# Fitting a nanobody to a charged helix of endonuclease III

This site on archaeal endonuclease III posed a mixed chemical problem: a helix carrying acidic and basic side chains around a small patch of valine and alanine, with a largely hydrophobic strand nearby. A binder had to cover the nonpolar surface without stranding the charges.

Target sequence: MSDADGGSYTLVVDLAEDATLSAGALGECHLPAGTYAYTGSALGSGGFSRVDRHRRTARGDHDVRHWHVDYLLGHPAARIDRVVRSRGVDVECAVARRLPDGPIDGFGASDCGCPSHLAGGEALDDLADRAVAAHEAAVAETDDPDATVDVVAGSGE

Starting nanobody: EVQLVESGGGLVQPGGSLRLSCAASGYTYNINLMGWYRQAPGKGREFVAAITRKGGTIYADSVKGRFTISRDNSKNTVYLQMNSLRAEDTAVYYCAAYTLSGSLTRYWGQGTQVTVSS

Predicted structure:
């Protein structure tokens, strides 16, 4: 069973040049070139197929901009480097609060008390490793013995 | 091709301290994340702490403020300073190292026993 299962995820995103995003209700947001980690959930009926939608957005194959992250991923200099997943659990906020602060208050966090679900300011491999550690820590706080953390490529497997 | 050897476990009274060490050998170039897990009798293995090559740390909520993870990259060694120990910290502590080249591979040490008892 693969992407039909759901859970929580972090997209590790490389932005190769400075960007100005029109992020819906957040307005105009300025992002320096660098590495970002976006954390979300995929607990609906489609499960982790939401990550495949993010991949389509990032490669220019999906034009709908619905979530804040769509504006980042839709930028031509953005690519998803890898995805960290916590299978079977809702740990989105627990992960987000364990990651470094990001440049945009409220990004992806309209329904919770987190400052932002977009982290930044780290080297690519270091931010990916912090995302793995954050998911491992968050899963440890659940009482679900079947919850697991894995990593998949940004382009899919 | 990565070997992890833990040391520093033992018996300690509540409120006491221990320092665990874990040395990595073999093909250590690709190791960026190292950490500690623990397993109490009859329970699953749970995350304790992790540290990136550049020193970024993540802790389980149950140990935050009491445990400190650190590393010496020149020795490929990670440490866990455990202060204010409680009975619930009793477990086998396992060193972990991660390689990440398209997918996540975990390496485990053999474990070191920590027992917190009067």
């Amino acid at each position: 069973m693969s992407d039909a299962d759901g859970g929580s995820y972090t997209l590790v995103v490389d932005l190769a040049e400075d960007a100005t995003l029109s992020a819906g209700a957040l307005g105009e947001c300025h992002l320096p070139a660098g590495t970002y980690a976006y954390t979300g959930s995929a607990l609906g009926s489609g499960g982790f197929s939401r990550v495949d939608r993010h991949r389509r957005t990032a490669r220019g194959d999906h034009d709908v901009r619905h979530w804040h992250v769509d504006y980042l991923l839709g930028h031509p200099a953005a690519r998803i480097d890898r995805v960290v997943r916590s299978r079977g659990v809702d740990v989105e906020c627990a992960v987000a609060r364990r990651l470094p602060d990001g440049p945009i208050d409220g990004f992806g966090a309209s329904d919770c008390g987190c400052p932002s679900h977009l982290a930044g300011g780290e080297a690519l491999d270091d931010l990916a490793d912090r995302a793995v550690a954050a998911h491992e820590a968050a899963v440890a706080e659940t009482d679900d013995p079947d919850a697991t953390v894995d990593v998949v490529a940004g382009s899919g497997e | 091709e990565v070997q992890l050897v833990e040391s520093g476990g033992g018996l300690v009274q509540p409120g006491g301290s221990l320092r665990l060490s874990c040395a990595a050998s073999g093909y250590t170039y690709n190791i960026n994340l190292m950490g500690w897990y623990r397993q109490a009798p009859g329970k699953g293995r749970e995350f304790v702490a992790a540290i990136t090559r550049k020193g970024g740390t993540i802790y389980a909520d149950s140990v935050k403020g009491r445990f400190t993870i650190s590393r010496d990259n020149s020795k490929n060694t990670v440490y866990l300073q455990m202060n204010s120990l409680r009975a619930e910290d009793t477990a086998v502590y396992y060193c972990a190292a991660y390689t990440l080249s398209g997918s996540l591979t975990r390496y485990w040490g053999q474990g070191t026993q920590v027992t917190v008892s009067s």

Numbering is sequential along each chain. All structures and binding outcomes here were computed from models of the complex rather than measured.

Initially, the binder's CDR1 and CDR2 lay along the target helix, framework Y37 and F47 met target E136, and CDR3 reached the strand around target V151. Each step mutated the parent sequence, meaning the best design so far.

## Step 1: N32->Y + Y98->F

Binder N32 grazed target D125 and D129, and binder Y98 grazed target V132 and E136. In silico, the pair lowered affinity sharply and was dropped. No reliable binding geometry emerged. Added bulk at 32 or the missing hydroxyl at 98 could have been responsible, but the two effects could not be separated.

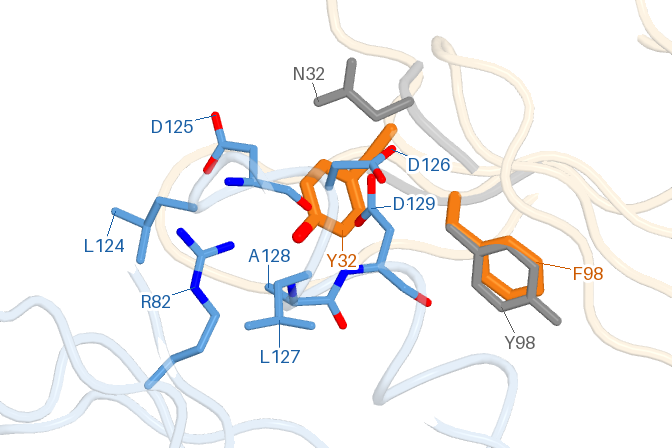
N32->Y + Y98->F laid onto the parent's pose, with old side chains gray, new ones orange, and target residues, including D125, D126 and D129, blue. Dashes in these pictures mark polar contacts in a single prediction; the discussion ignores those that don't recur across predictions.

## Step 2: R106->D

In CDR3, R106 formed a salt bridge with target E136 and a hydrogen bond to the backbone of target V149. The aspartate variant was predicted to bind far worse, so arginine stayed. The complex could not be modelled confidently. Presumably the shorter side chain forfeited both interactions and brought a negative charge toward E136.

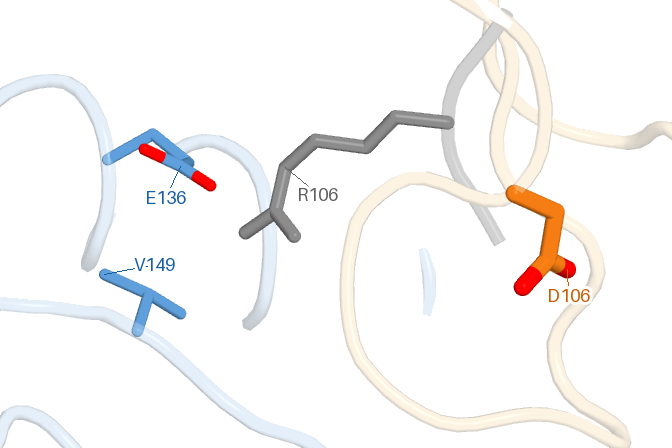
R106->D with target E136 and V149.

## Step 3: T52->N

T52 in CDR2 hydrogen-bonded to target D126 and lay against D126, D129 and R130. The computed outcome of asparagine was a greatly destabilized complex, and the parent sequence stood. The variant's placement was uncertain. Asparagine can also donate hydrogen bonds, so threonine's compact shape and hydroxyl position probably mattered more than polarity alone.

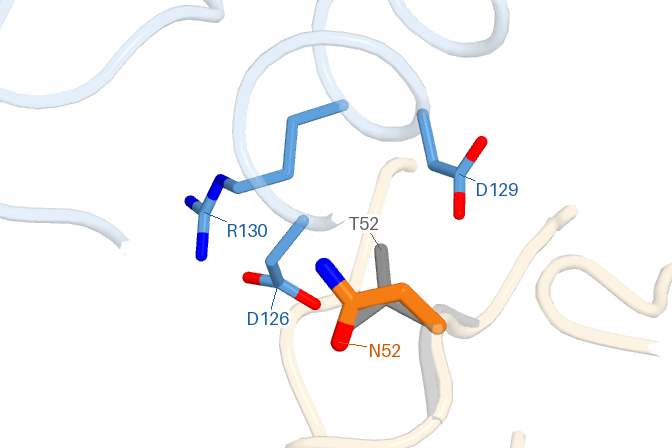
T52->N laid onto the parent's pose, with target D126, D129 and R130.

## Step 4: L33->W

L33 in CDR1 rested on target D129 and V132. Against the target, tryptophan made for a far worse predicted binder and was discarded. There was no dependable pose to inspect, but an indole ring was probably too large to fit against the helix here.

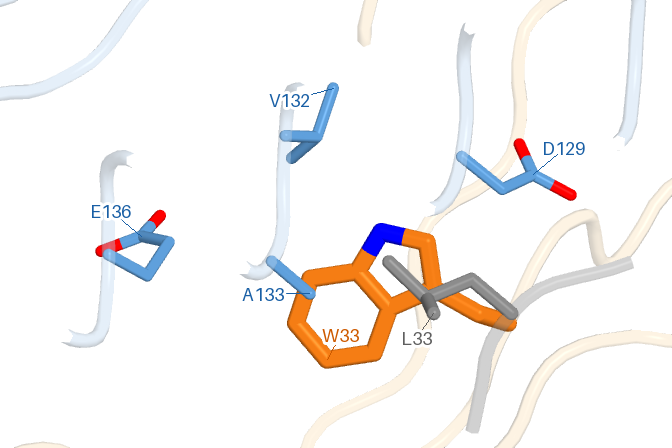
L33->W with target D129, V132, A133 and E136.

## Step 5: L100->Y

L100 in CDR3 contacted target R82 and V151. With tyrosine there, expected affinity increased, and this variant became the parent sequence. Y100 kept both partners, while the backbone of binder K54 gained a hydrogen bond to target D126. An aromatic ring can lie against both arginine and valine, which may have suited this partly charged surface better than leucine did.

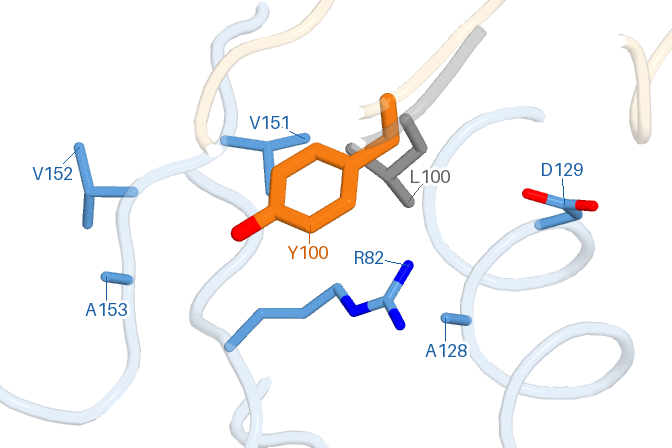
L100->Y with target residues including R82, D129 and V151.

## Step 6: G102->L

G102 in CDR3 only brushed target V151 and A153. With leucine in place, the binder was predicted to underperform the parent sequence, so glycine remained. L102 merely skimmed target V151, V152 and A153. Binder Y100 traded target R82 for packing and a hydrogen bond with D129, and binder Y98 met target E136, but binder L33 lost D129 and the K54 backbone bond disappeared. Leucine apparently rearranged the interface while burying little of itself.

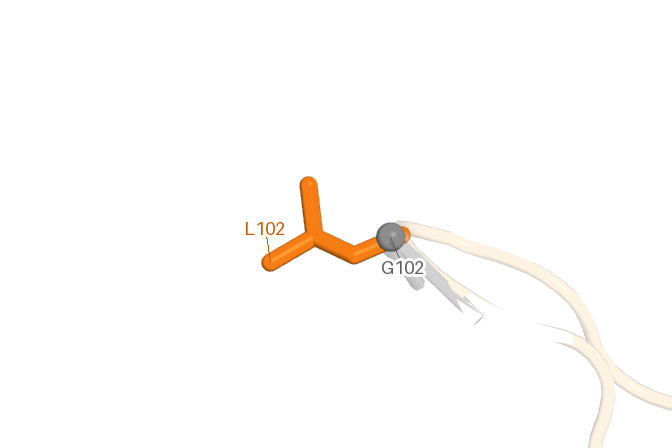
G102->L, with no target residue close enough to be drawn.

## Step 7: T52->Y

Binder T52 still sat against target D126, D129 and R130, hydrogen-bonded to D126. In silico, tyrosine lowered affinity severely and was not kept. No convincing complex was obtained. Together with the asparagine result, this suggested a tight space that suited a short hydroxyl-bearing side chain.

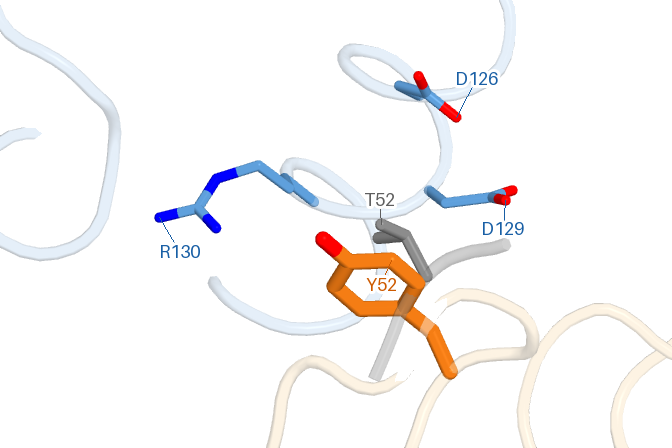
T52->Y with target D126, D129 and R130.

## Step 8: L104->Y

In the parent sequence, CDR3 residue L104 leaned on target V151. The tyrosine variant bound worse in the model, and leucine was retained. Y104 reached both V132 and V151 of the target, but binder K54 lost its backbone bond to target D126. The larger ring may have shifted the binder enough to loosen CDR2.

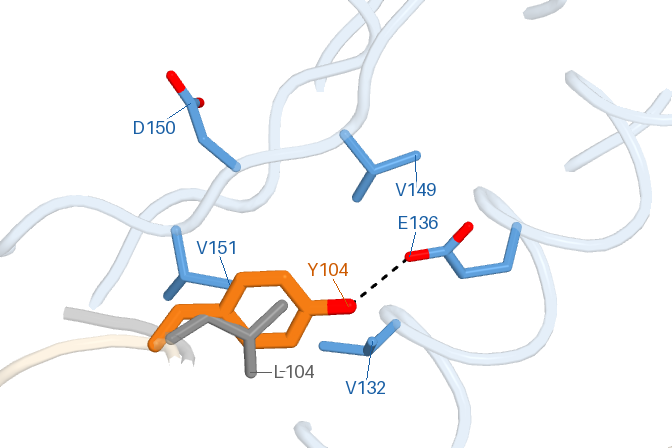
L104->Y with target V132, E136, V149, D150 and V151.

## Step 9: L33->H

By now binder L33 covered target D129, V132 and A133. The predicted outcome of histidine was a much less stable complex, and the parent sequence stood. H33 kept V132 and A133 but lost D129. Binder Y98 gained packing against target E136 while F47 lost it, and target D126 lost both its packing with binder T52 and its bond to the K54 backbone. A flat, polar ring was probably a poor substitute for leucine on this nonpolar patch.

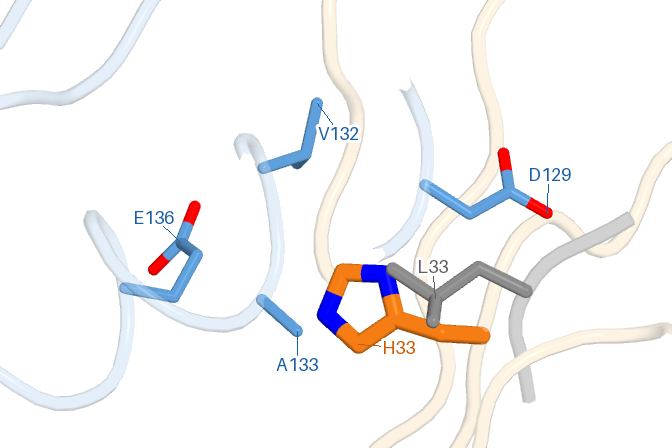
L33->H with target D129, V132, A133 and E136.

## Step 10: G56->A + I58->V

In CDR2, G56 scarcely reached target R130, while I58 contacted target R98, A133 and A134. Against the target, the pair made for a better predicted binder, and both mutations were carried forward. A56 now packed against R130, and V58 kept only A133. The new methyl group may have filled a gap while the smaller valine eased the fit, but neither mutation was tested alone.

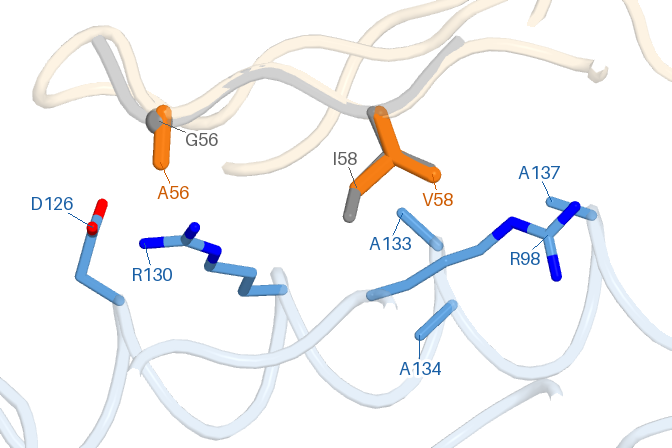
G56->A + I58->V with target residues including R98, R130, A133 and A134.

## Step 11: L33->Y

Binder L33 remained seated on target D129, V132 and A133. With tyrosine substituted, expected affinity fell steeply, so leucine stayed. The variant could not be placed with confidence. Tryptophan, histidine and tyrosine had all fared badly, which suggested that rigid rings did not fit here.

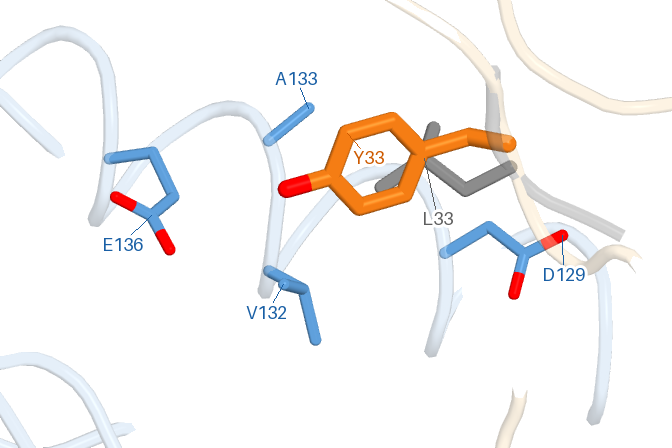
L33->Y with target D129, V132, A133 and E136.

## Step 12: L33->V

This mutation shortened the same side chain over target D129, V132 and A133. With valine in place, the modelled binder underperformed the parent sequence and was set aside. V33 held only D129. Elsewhere, binder N32 gained a hydrogen bond to target D129 and binder Y100 reached target A128, while binder F47 traded target E136 for A140. Target D126 again lost the T52 packing and K54 backbone bond. Valine seemed too short to reach the nonpolar patch.

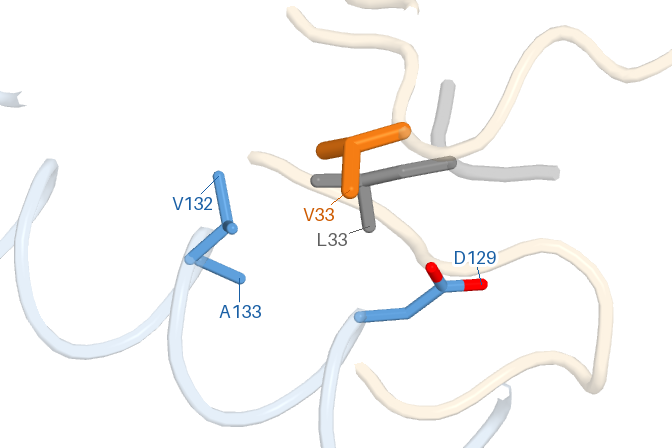
L33->V with target D129, V132 and A133.

## Step 13: A56->N

Binder A56 lay against target R130. In silico, asparagine left affinity about the same, and alanine was kept. N56 preserved the R130 contact and added a hydrogen bond to target D126. That bond may only have repaid the cost of stripping water from the amide.

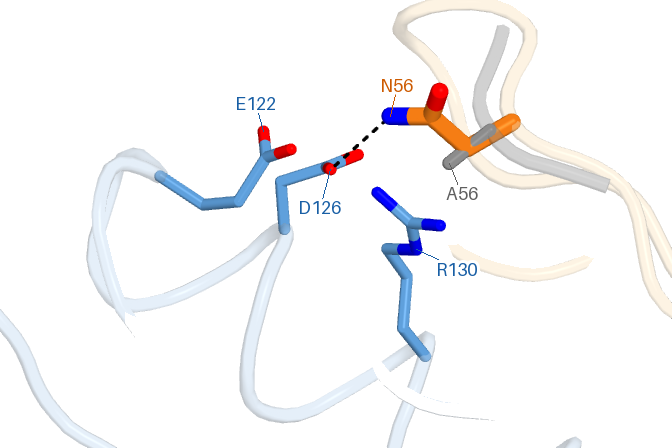
A56->N with target E122, D126 and R130.

## Step 14: A50->T + Y59->V

These CDR2 residues made glancing contacts, A50 with target A133 and Y59 with target R98 and A137. The double variant was predicted to bind worse and was dropped. T50 still only grazed A133, and V59 had no persistent partner. Binder T52 lost its hydrogen bond and packing with target D126, and binder F47 traded target E136 for A140. A new salt bridge from binder K54 to D126 and a hydrogen bond from binder N32 to target D129 apparently did not compensate. Either mutation could have caused the shift.

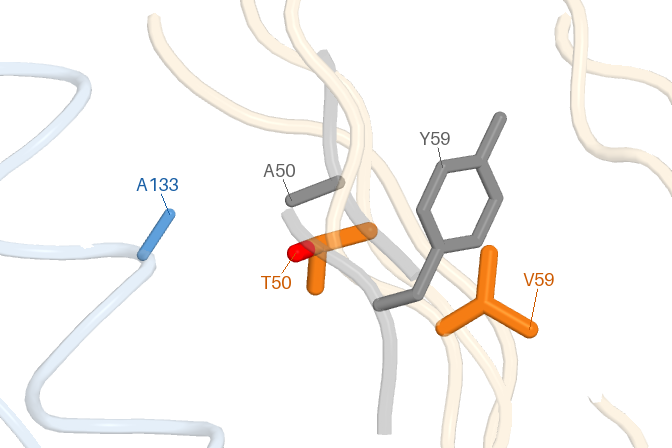
A50->T + Y59->V with target A133.

## Step 15: N32->G

N32 in CDR1 made only marginal contact with target D129. The computed outcome of glycine was a more stable complex, and the mutation was kept. G32 remained marginal, but the backbone of binder R53 gained a hydrogen bond to target D126. The contacts at 32 did not explain the gain; glycine may have let the neighbouring loops settle against the helix.

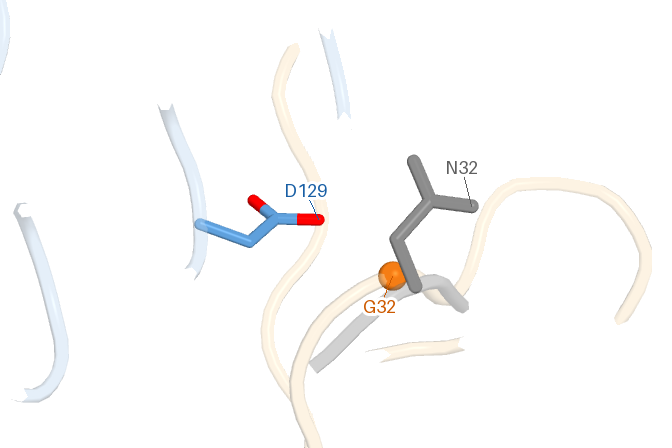
N32->G with target D129.

## The final design and what the target wants

The best design carried N32->G + G56->A + I58->V + L100->Y. It had a confidently modelled interface and was predicted to bind far better than the starting nanobody.

Final sequence: EVQLVESGGGLVQPGGSLRLSCAASGYTYNIGLMGWYRQAPGKGREFVAAITRKGATVYADSVKGRFTISRDNSKNTVYLQMNSLRAEDTAVYYCAAYTYSGSLTRYWGQGTQVTVSS

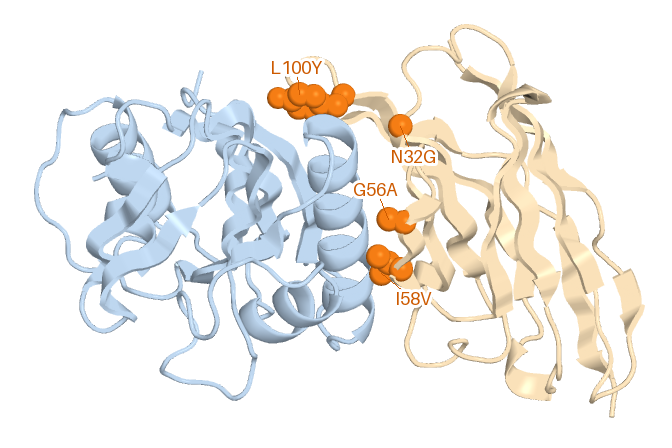
The whole final complex, with the target pale blue, the binder pale orange, and side chains that differ from the start as orange spheres.

The predictions favored a snug aliphatic centre between two polar anchors. At the centre, binder L33 covered target V132 and A133, where rings and a shorter valine all did worse. On one side, target D126 took hydrogen bonds from the binder's compact T52 and the R53 and K54 backbones. On the other, target E136 took hydrogen bonds from binder Y37 and Y98, packing from F47, and a salt bridge from R106, although Y37 and F47 were never varied.

Around that core, the models preferred tyrosine at binder position 100 against target R82 and V151, leucine at binder 104, glycine at 32 and 102, and alanine at 56 paired with valine at 58. They argued against rings at 33, longer side chains at 52, an acid at 106, and added bulk at 102 or 104. New contacts did not improve predicted binding when existing hydrogen bonds to target D126 were lost along the way.